User: The target is a protein-tyrosine-phosphatase from Lachnospiraceae.

Target sequence: MPEMIDMHCHIIPGVDDGARTKKDVRELLLMEYKSGVRHIVMTPHYRKGMFEPTEQLVKKRADYVRREIETLGIDMKVHLGCEYHANSEMVKEFTENKRFRMNGGKFVLVEFSSRHNFVQIRNWIYELVKAGFRPIIAHVERYRAVVDKKALVEELIELGAWIQVDAGALLGEQGWKLKMISRRLLKNEQIHFIGSDAHDSQRRVPNLELCRSYVVKKMGEKYAQELFFGNPQALLKKS

Starting minibinder: SLWTDSDDDEKGGTFDVGPPWAAQLKILFKKIKRLKKEGKENSEEYLEALENYKDLLIAYKELLKQ

A model of the two together, with the target as the first chain:
Amino acid sequence: MPEMIDMHCHIIPGVDDGARTKKDVRELLLMEYKSGVRHIVMTPHYRKGMFEPTEQLVKKRADYVRREIETLGIDMKVHLGCEYHANSEMVKEFTENKRFRMNGGKFVLVEFSSRHNFVQIRNWIYELVKAGFRPIIAHVERYRAVVDKKALVEELIELGAWIQVDAGALLGEQGWKLKMISRRLLKNEQIHFIGSDAHDSQRRVPNLELCRSYVVKKMGEKYAQELFFGNPQALLKKS
Amino acid sequence: SLWTDSDDDEKGGTFDVGPPWAAQLKILFKKIKRLKKEGKENSEEYLEALENYKDLLIAYKELLKQ
Repeated sequence: MPEMIDMHCHIIPGVDDGARTKKDVRELLLMEYKSGVRHIVMTPHYRKGMFEPTEQLVKKRADYVRREIETLGIDMKVHLGCEYHANSEMVKEFTENKRFRMNGGKFVLVEFSSRHNFVQIRNWIYELVKAGFRPIIAHVERYRAVVDKKALVEELIELGAWIQVDAGALLGEQGWKLKMISRRLLKNEQIHFIGSDAHDSQRRVPNLELCRSYVVKKMGEKYAQELFFGNPQALLKKS
Repeated sequence: SLWTDSDDDEKGGTFDVGPPWAAQLKILFKKIKRLKKEGKENSEEYLEALENYKDLLIAYKELLKQ
């Protein structure tokens, strides 16, 4: 069973719309472990006006997840990150070190609103890169302003963006439209990360094992190893 | 911020999910009403608040089912 790293997971309990109970945390850990995941970058939402947990609370609840790993006796490591919902304060907040970066490094996982246009997204990517960060665009398949043309995705990549696609989109679990978009991105080799975006053990579950099998079949083992292990391994190194 | 640190985070096997979401929805609703009354329906602030209200309402409804 190949080792995988899940770089997008809402497992920290009680800080966003992800995990809420001790059972949620336990089941998410077991599902991830059984699938071959050995590292999780935990990415709770930070969304101004909606999800604003304190850093102290997030760290405290992350420590609970570490304790549950010990209780379960599984060989799993978890790392602290954030899924930041873009807004006018984003570049300033990262520059001032007010929000968690992916494992404390230079990578930052960013999501956008469906109302944001390409120019807004590009400008935020530019400013993050200029400030010395490595932006990862979360679930890029959801942003029609970006994925409508192959050249727009390429422009963001050339600017310094990294591209994350949800495993569920590739598997068709998020509908026909996102399946077609995400599979086109895969075929074009425009994807750097595949994350679960898991929130619970029932509806939005970890699904990397099945997704990896699909990617191996379509793109080969070497490329799958990059998406599920090699590229996300860079998030675990101090940069 | 409505979010504060909690010392009770493990009571009864359930973690606090932050401030009461119903109260946060009320704050967003009042903000939306105020901005609409001020003629700011096309502003970034209004659109952000409206989107947050809609998304938080969906999340809150899911919470209530559990």

Model: Every structure and binding outcome discussed here is computed, not measured in an experiment.

User: What does D9K do to the starting design?

Model: It ranks about the same, so the start remains the baseline. Binder Asp9, in the first helix, has no steady target contact, and lysine there only grazes target Arg61.

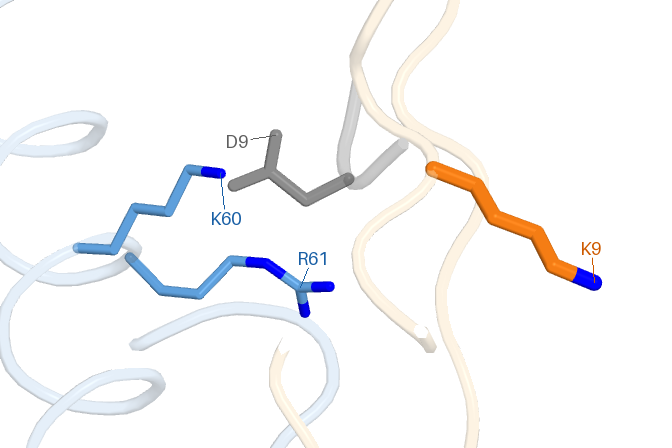
D9K with target Lys60 and Arg61, showing the old side chain in gray, the new one in orange and target residues in blue. Each close-up shows one of several predicted models, with close polar atoms joined by dashes; the text goes by what most predictions agree on, which may be fewer bonds.

User: What about E51S with N52A?

Model: The modelled interaction gets weaker, and neither edit is kept. In the binder's third helix, Glu51 hydrogen-bonds to target Ser113 and forms a salt bridge with Arg115. Serine trades these for a hydrogen bond to target Arg47. Binder Asn52 hydrogen-bonds to target Arg47 and the Lys48 backbone and rests against Met50, whereas alanine only brushes Arg47 and Met50.

Binder Glu48 gains salt bridges to target Arg47 and Arg115, apparently too little compensation. The shorter side chains probably cannot sustain the polar network, though the cost cannot be divided between them.

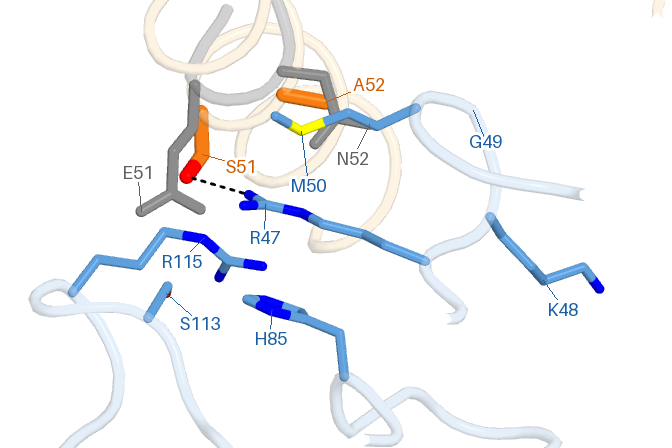
E51S and N52A with target Arg47, Lys48, Met50, Ser113 and Arg115.

User: How do E44P and D55P fare?

Model: This candidate ranks far worse and is dropped. In the baseline, binder Glu44 forms a salt bridge with target Arg115, while binder Asp55 forms one with target Arg47 and lies against Met50. The candidate cannot be placed reliably on the target, so its contacts are unknown. Both edits remove a negative charge, and proline, lacking a backbone amide hydrogen, may also disrupt the third helix where they sit.

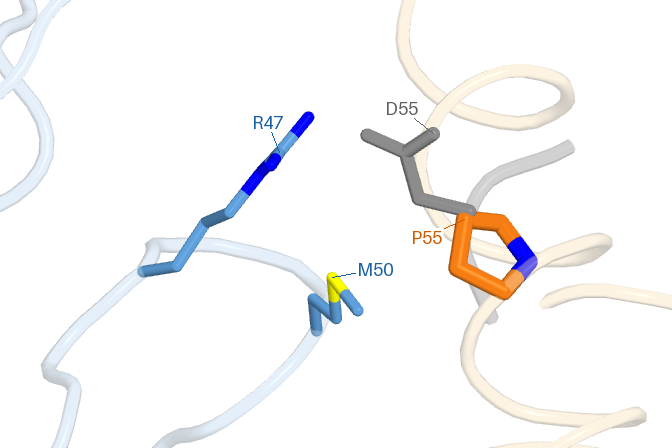
D55P with target Arg47 and Met50.

User: And T14Y?

Model: The prediction is essentially unchanged, and the baseline stays. Thr14, in a binder loop, skims target Arg20 and Thr21. The larger tyrosine settles against Thr21, and binder Glu48 gains a salt bridge to target Lys48, but the added contacts bring no clear benefit.

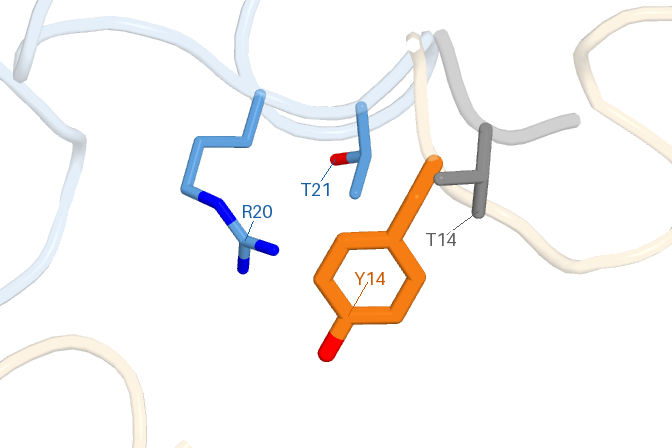
T14Y with target Arg20 and Thr21.

User: What happens with L28N and A59L?

Model: The pair is predicted to boost binding and becomes the baseline. In the binder's second helix, Leu28 hardly reaches target Gly49, while asparagine hydrogen-bonds to its backbone. In the third helix, binder Ala59 has no steady contact, while leucine packs against target Asp17 and Phe51. Elsewhere, the backbone of binder Val17 gains a hydrogen bond to target Arg61.

An amide plausibly suits the exposed loop backbone, and leucine may fill space that alanine leaves empty. Neither edit is tested alone, so they share the credit.

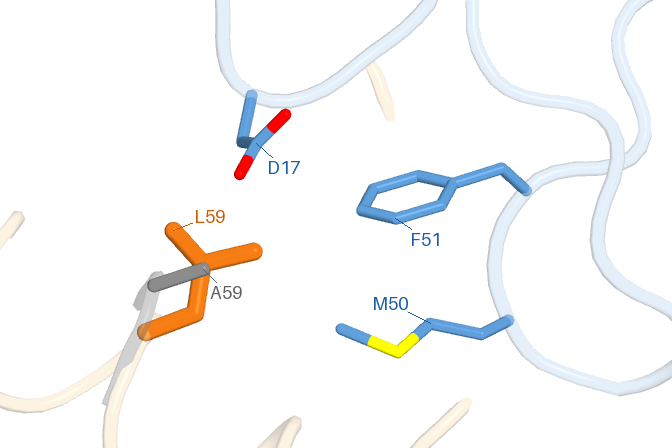
A59L with target Asp17, Met50 and Phe51.

User: How does E10R with E51I compare?

Model: It underperforms in silico and is set aside. Binder Glu10, in the first helix, has a salt bridge to target Lys22 in this baseline, and arginine keeps only a glancing contact. Isoleucine at binder position 51 loses the bonds to target Ser113 and Arg115, merely brushing Arg47, Ser114 and Arg115. The salt bridge from binder Asp7 to target Lys60 also disappears. Removing acids that face basic residues is a likely cause.

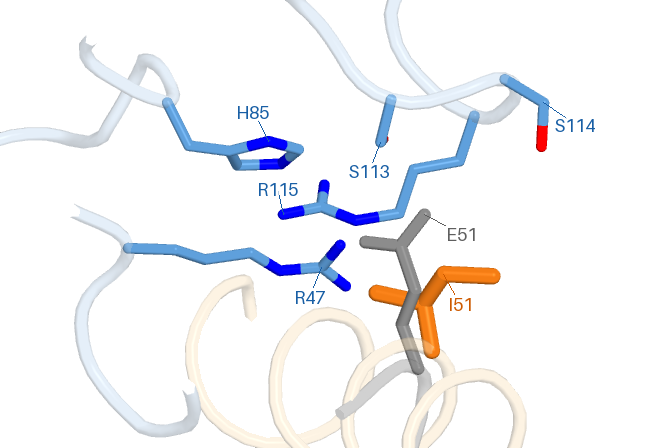
E51I with target Arg47, Ser113, Ser114 and Arg115.

User: What does E51P do alone?

Model: It comes out behind in the prediction, so binder Glu51 stays. Proline gives up the bonds to target Ser113 and Arg115 for faint contact with Arg47, although the backbone of binder Leu47 picks up a hydrogen bond to target Arg115. Helix strain may contribute, but the serine, isoleucine and proline candidates all lack this carboxylate and all rank worse, which suggests that it matters.

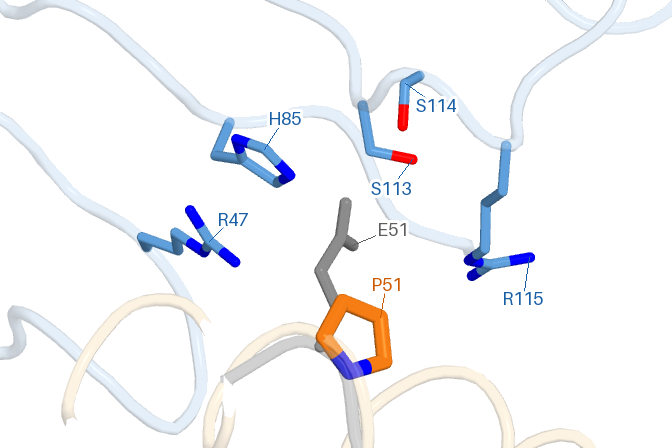
E51P with target Arg47, Ser113, Ser114 and Arg115.

User: What about G18A with W21Y?

Model: The modelled interaction gets stronger, and both second-helix edits join the baseline. Binder Gly18 lightly touches target Gly14, and alanine just as lightly touches Arg20. Binder Trp21 lies against target Asp16 and Phe51, while tyrosine retains the Phe51 contact.

These local changes do little to explain the gain. It may come from a shift in the fit, since binder Asp16 gains a salt bridge to target Arg20, and binder Trp3 and Pro19 meet target Leu57 and Phe51, respectively. Other bonds are lost, however, and neither edit can be singled out.

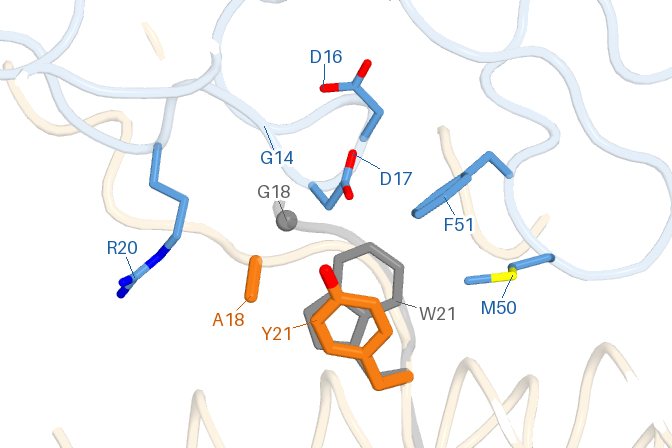
W21Y and G18A with target Gly14, Asp16, Arg20 and Phe51.

User: Does E41T change anything?

Model: It ranks level with the baseline and is not kept. Binder position 41 lies in a loop, where neither glutamate nor threonine steadily contacts the target.

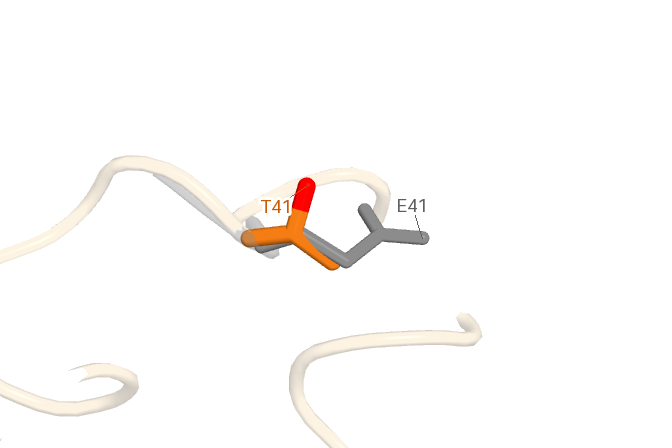
E41T, with no target residue near enough to draw.

User: And T14V combined with E41T?

Model: Predicted binding hardly moves, so the baseline stands. At binder position 14, valine grazes target Lys22 just as threonine does, and position 41 stays out of contact. Binder Glu48 loses its salt bridge to target Lys48 at no evident cost.

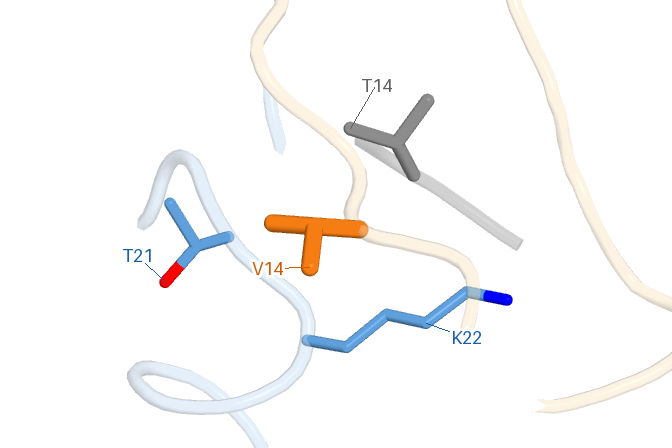
T14V with target Thr21 and Lys22.

User: What if T14V is paired with E62R?

Model: The ranking is about the same, and neither edit carries forward. Binder Val14 again only skims target Lys22. Binder Glu62, in the third helix, has no steady partner, while arginine lies against target Arg203. The added packing may be offset by repulsion between the like charges.

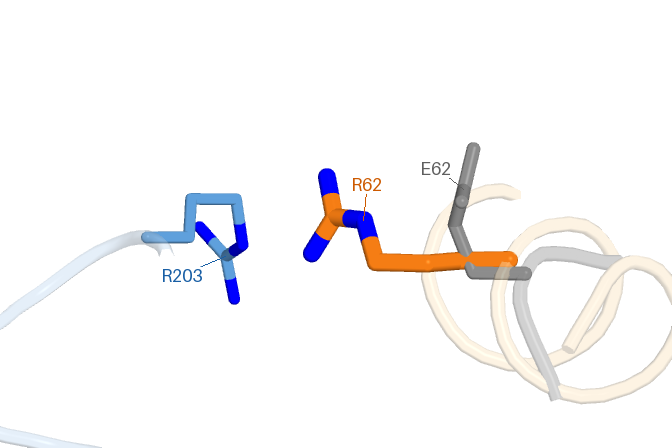
E62R with target Arg203.

User: How do E10K and Y21F fare?

Model: Together they are predicted to diminish binding, and both are dropped. In this baseline, binder Glu10 forms a salt bridge with target Arg67, whereas lysine finds no steady contact. Phenylalanine at binder position 21 keeps tyrosine's packing against target Phe51 but lacks its hydroxyl. Binder Asp16 also loses its salt bridge to target Arg20. As with E10R, charge reversal is a plausible cause, but a second edit clouds both cases.

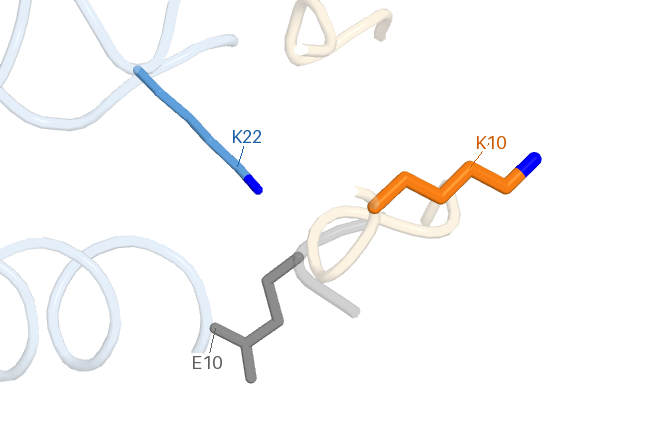
E10K with target Lys22, the old binder overlaid on the new pose.

User: What about E62R by itself?

Model: It roughly ties with the baseline, which stays. Unlike the unengaged glutamate, binder Arg62 puts a positive charge near target Arg203, and binder Val17 gains packing against target Pro13 and Arg20. Position 62 seems to tolerate either charge.

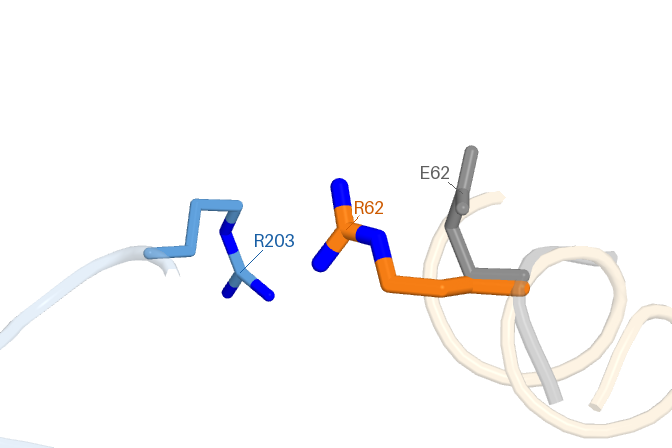
E62R beside target Arg203.

User: And E48T?

Model: The modelled interaction holds steady, and the edit is not adopted. Binder Glu48, in the third helix, has a salt bridge to target Lys48, while threonine hydrogen-bonds to target Arg115. One polar contact may replace the other, or neither may count for much.

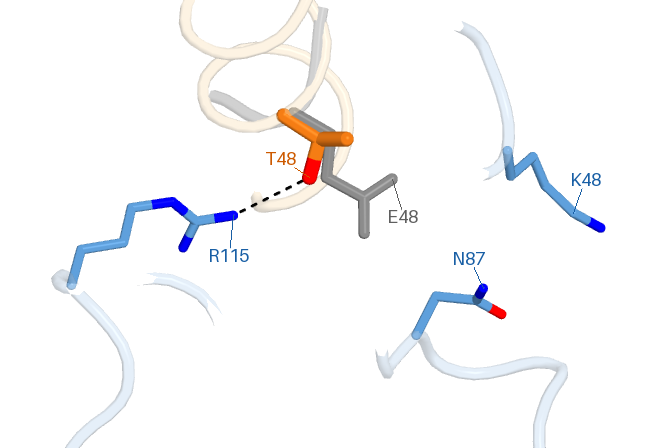
E48T with target Lys48, Asn87 and Arg115.

User: What do D16Y and P19A do?

Model: The candidate ranks about even, leaving the baseline in place. Binder Asp16, in a loop, forms a salt bridge with target Arg20 and rests against Thr21, while tyrosine only brushes target Gly14. Binder Pro19, in the second helix, sits against target Asp16 and Phe51, and alanine loses both. Meanwhile, binder Gly13 and Phe15 gain backbone-to-backbone hydrogen bonds with target Lys22 and Arg20, respectively, which may balance the losses.

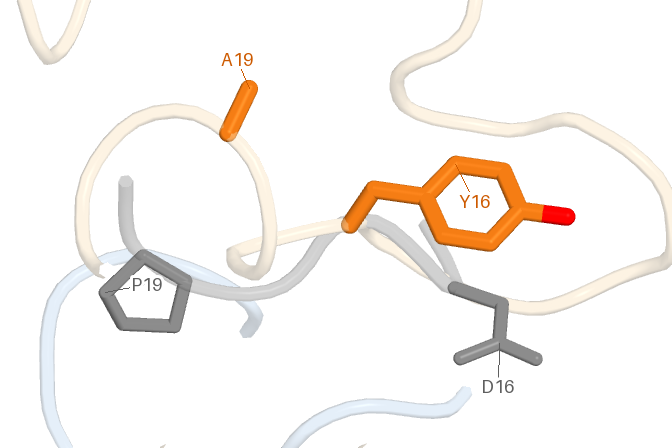
P19A and D16Y, with the old binder overlaid on the new pose and no target residue near enough to draw.

User: How does P20A compare?

Model: It outperforms the baseline in silico and is kept. Neither proline nor alanine at this second-helix position steadily contacts the target, so the effect is probably indirect. Binder Gly13 and Phe15 gain backbone hydrogen bonds with target Lys22 and Arg20, though Phe15 stops packing against Lys22. Binder Trp3 gains contact with target Asp16 while losing its Leu57 contact and its hydrogen bond to the Glu52 backbone.

Removing proline may let the neighboring loop settle differently. The same backbone bonds appear with D16Y and P19A without a net gain, so they do not guarantee one.

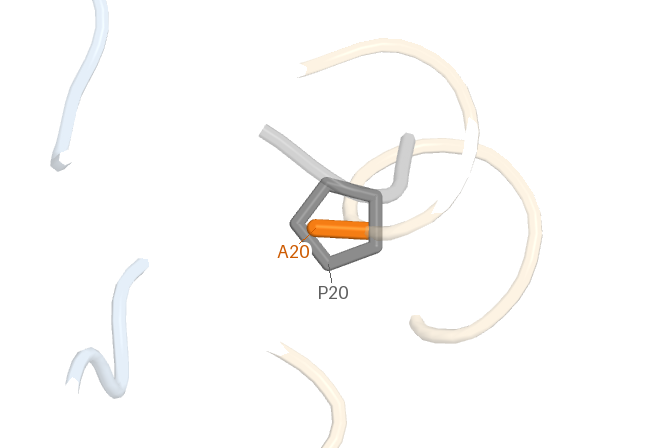
P20A, with no target residue near enough to draw.

User: Which design is best overall?

Model: The one carrying G18A, P20A, W21Y, L28N and A59L. It ranks far better than the start, and its interface is predicted with confidence.

Final sequence: SLWTDSDDDEKGGTFDVAPAYAAQLKINFKKIKRLKKEGKENSEEYLEALENYKDLLILYKELLKQ

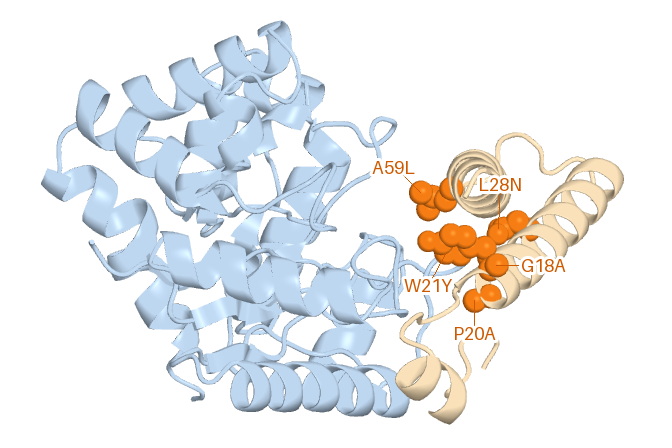
The final complex, with the target in pale blue, the binder in pale orange and side chains that differ from the start as orange spheres.

User: What does this target want from a binder?

Model: The predictions favor acidic side chains facing the target's basic residues. The best supported is binder Glu51, which meets target Ser113 and Arg115. Binder Glu10, Glu44 and Asp55 pair with target Arg67, Arg115 and Arg47, respectively, though each is edited only alongside another position. Binder Asp5 and Asp7, never edited, engage target Lys60.

The final model also favors aromatic and aliphatic packing. Binder Trp3, Tyr21 and Leu59 gather around target Phe51, binder Leu56 and Leu59 cover target Met50, and binder Phe15 lies against target Pro13, Arg61 and Tyr64. Exposed target backbone takes polar partners: binder Tyr21, Asn28 and Asn52 bond to target Asp16, Gly49 and Lys48, respectively, while binder Gly13 and Phe15 pair with the backbone at target Lys22 and Arg20. Alanine is preferred to proline at binder position 20, even without direct contact.

The predictions argue against prolines in the third helix, removal of the Glu51 carboxylate and, less certainly, a positive charge at binder position 10. The edits tried at binder positions 9, 14, 41, 48 and 62 make little predicted difference.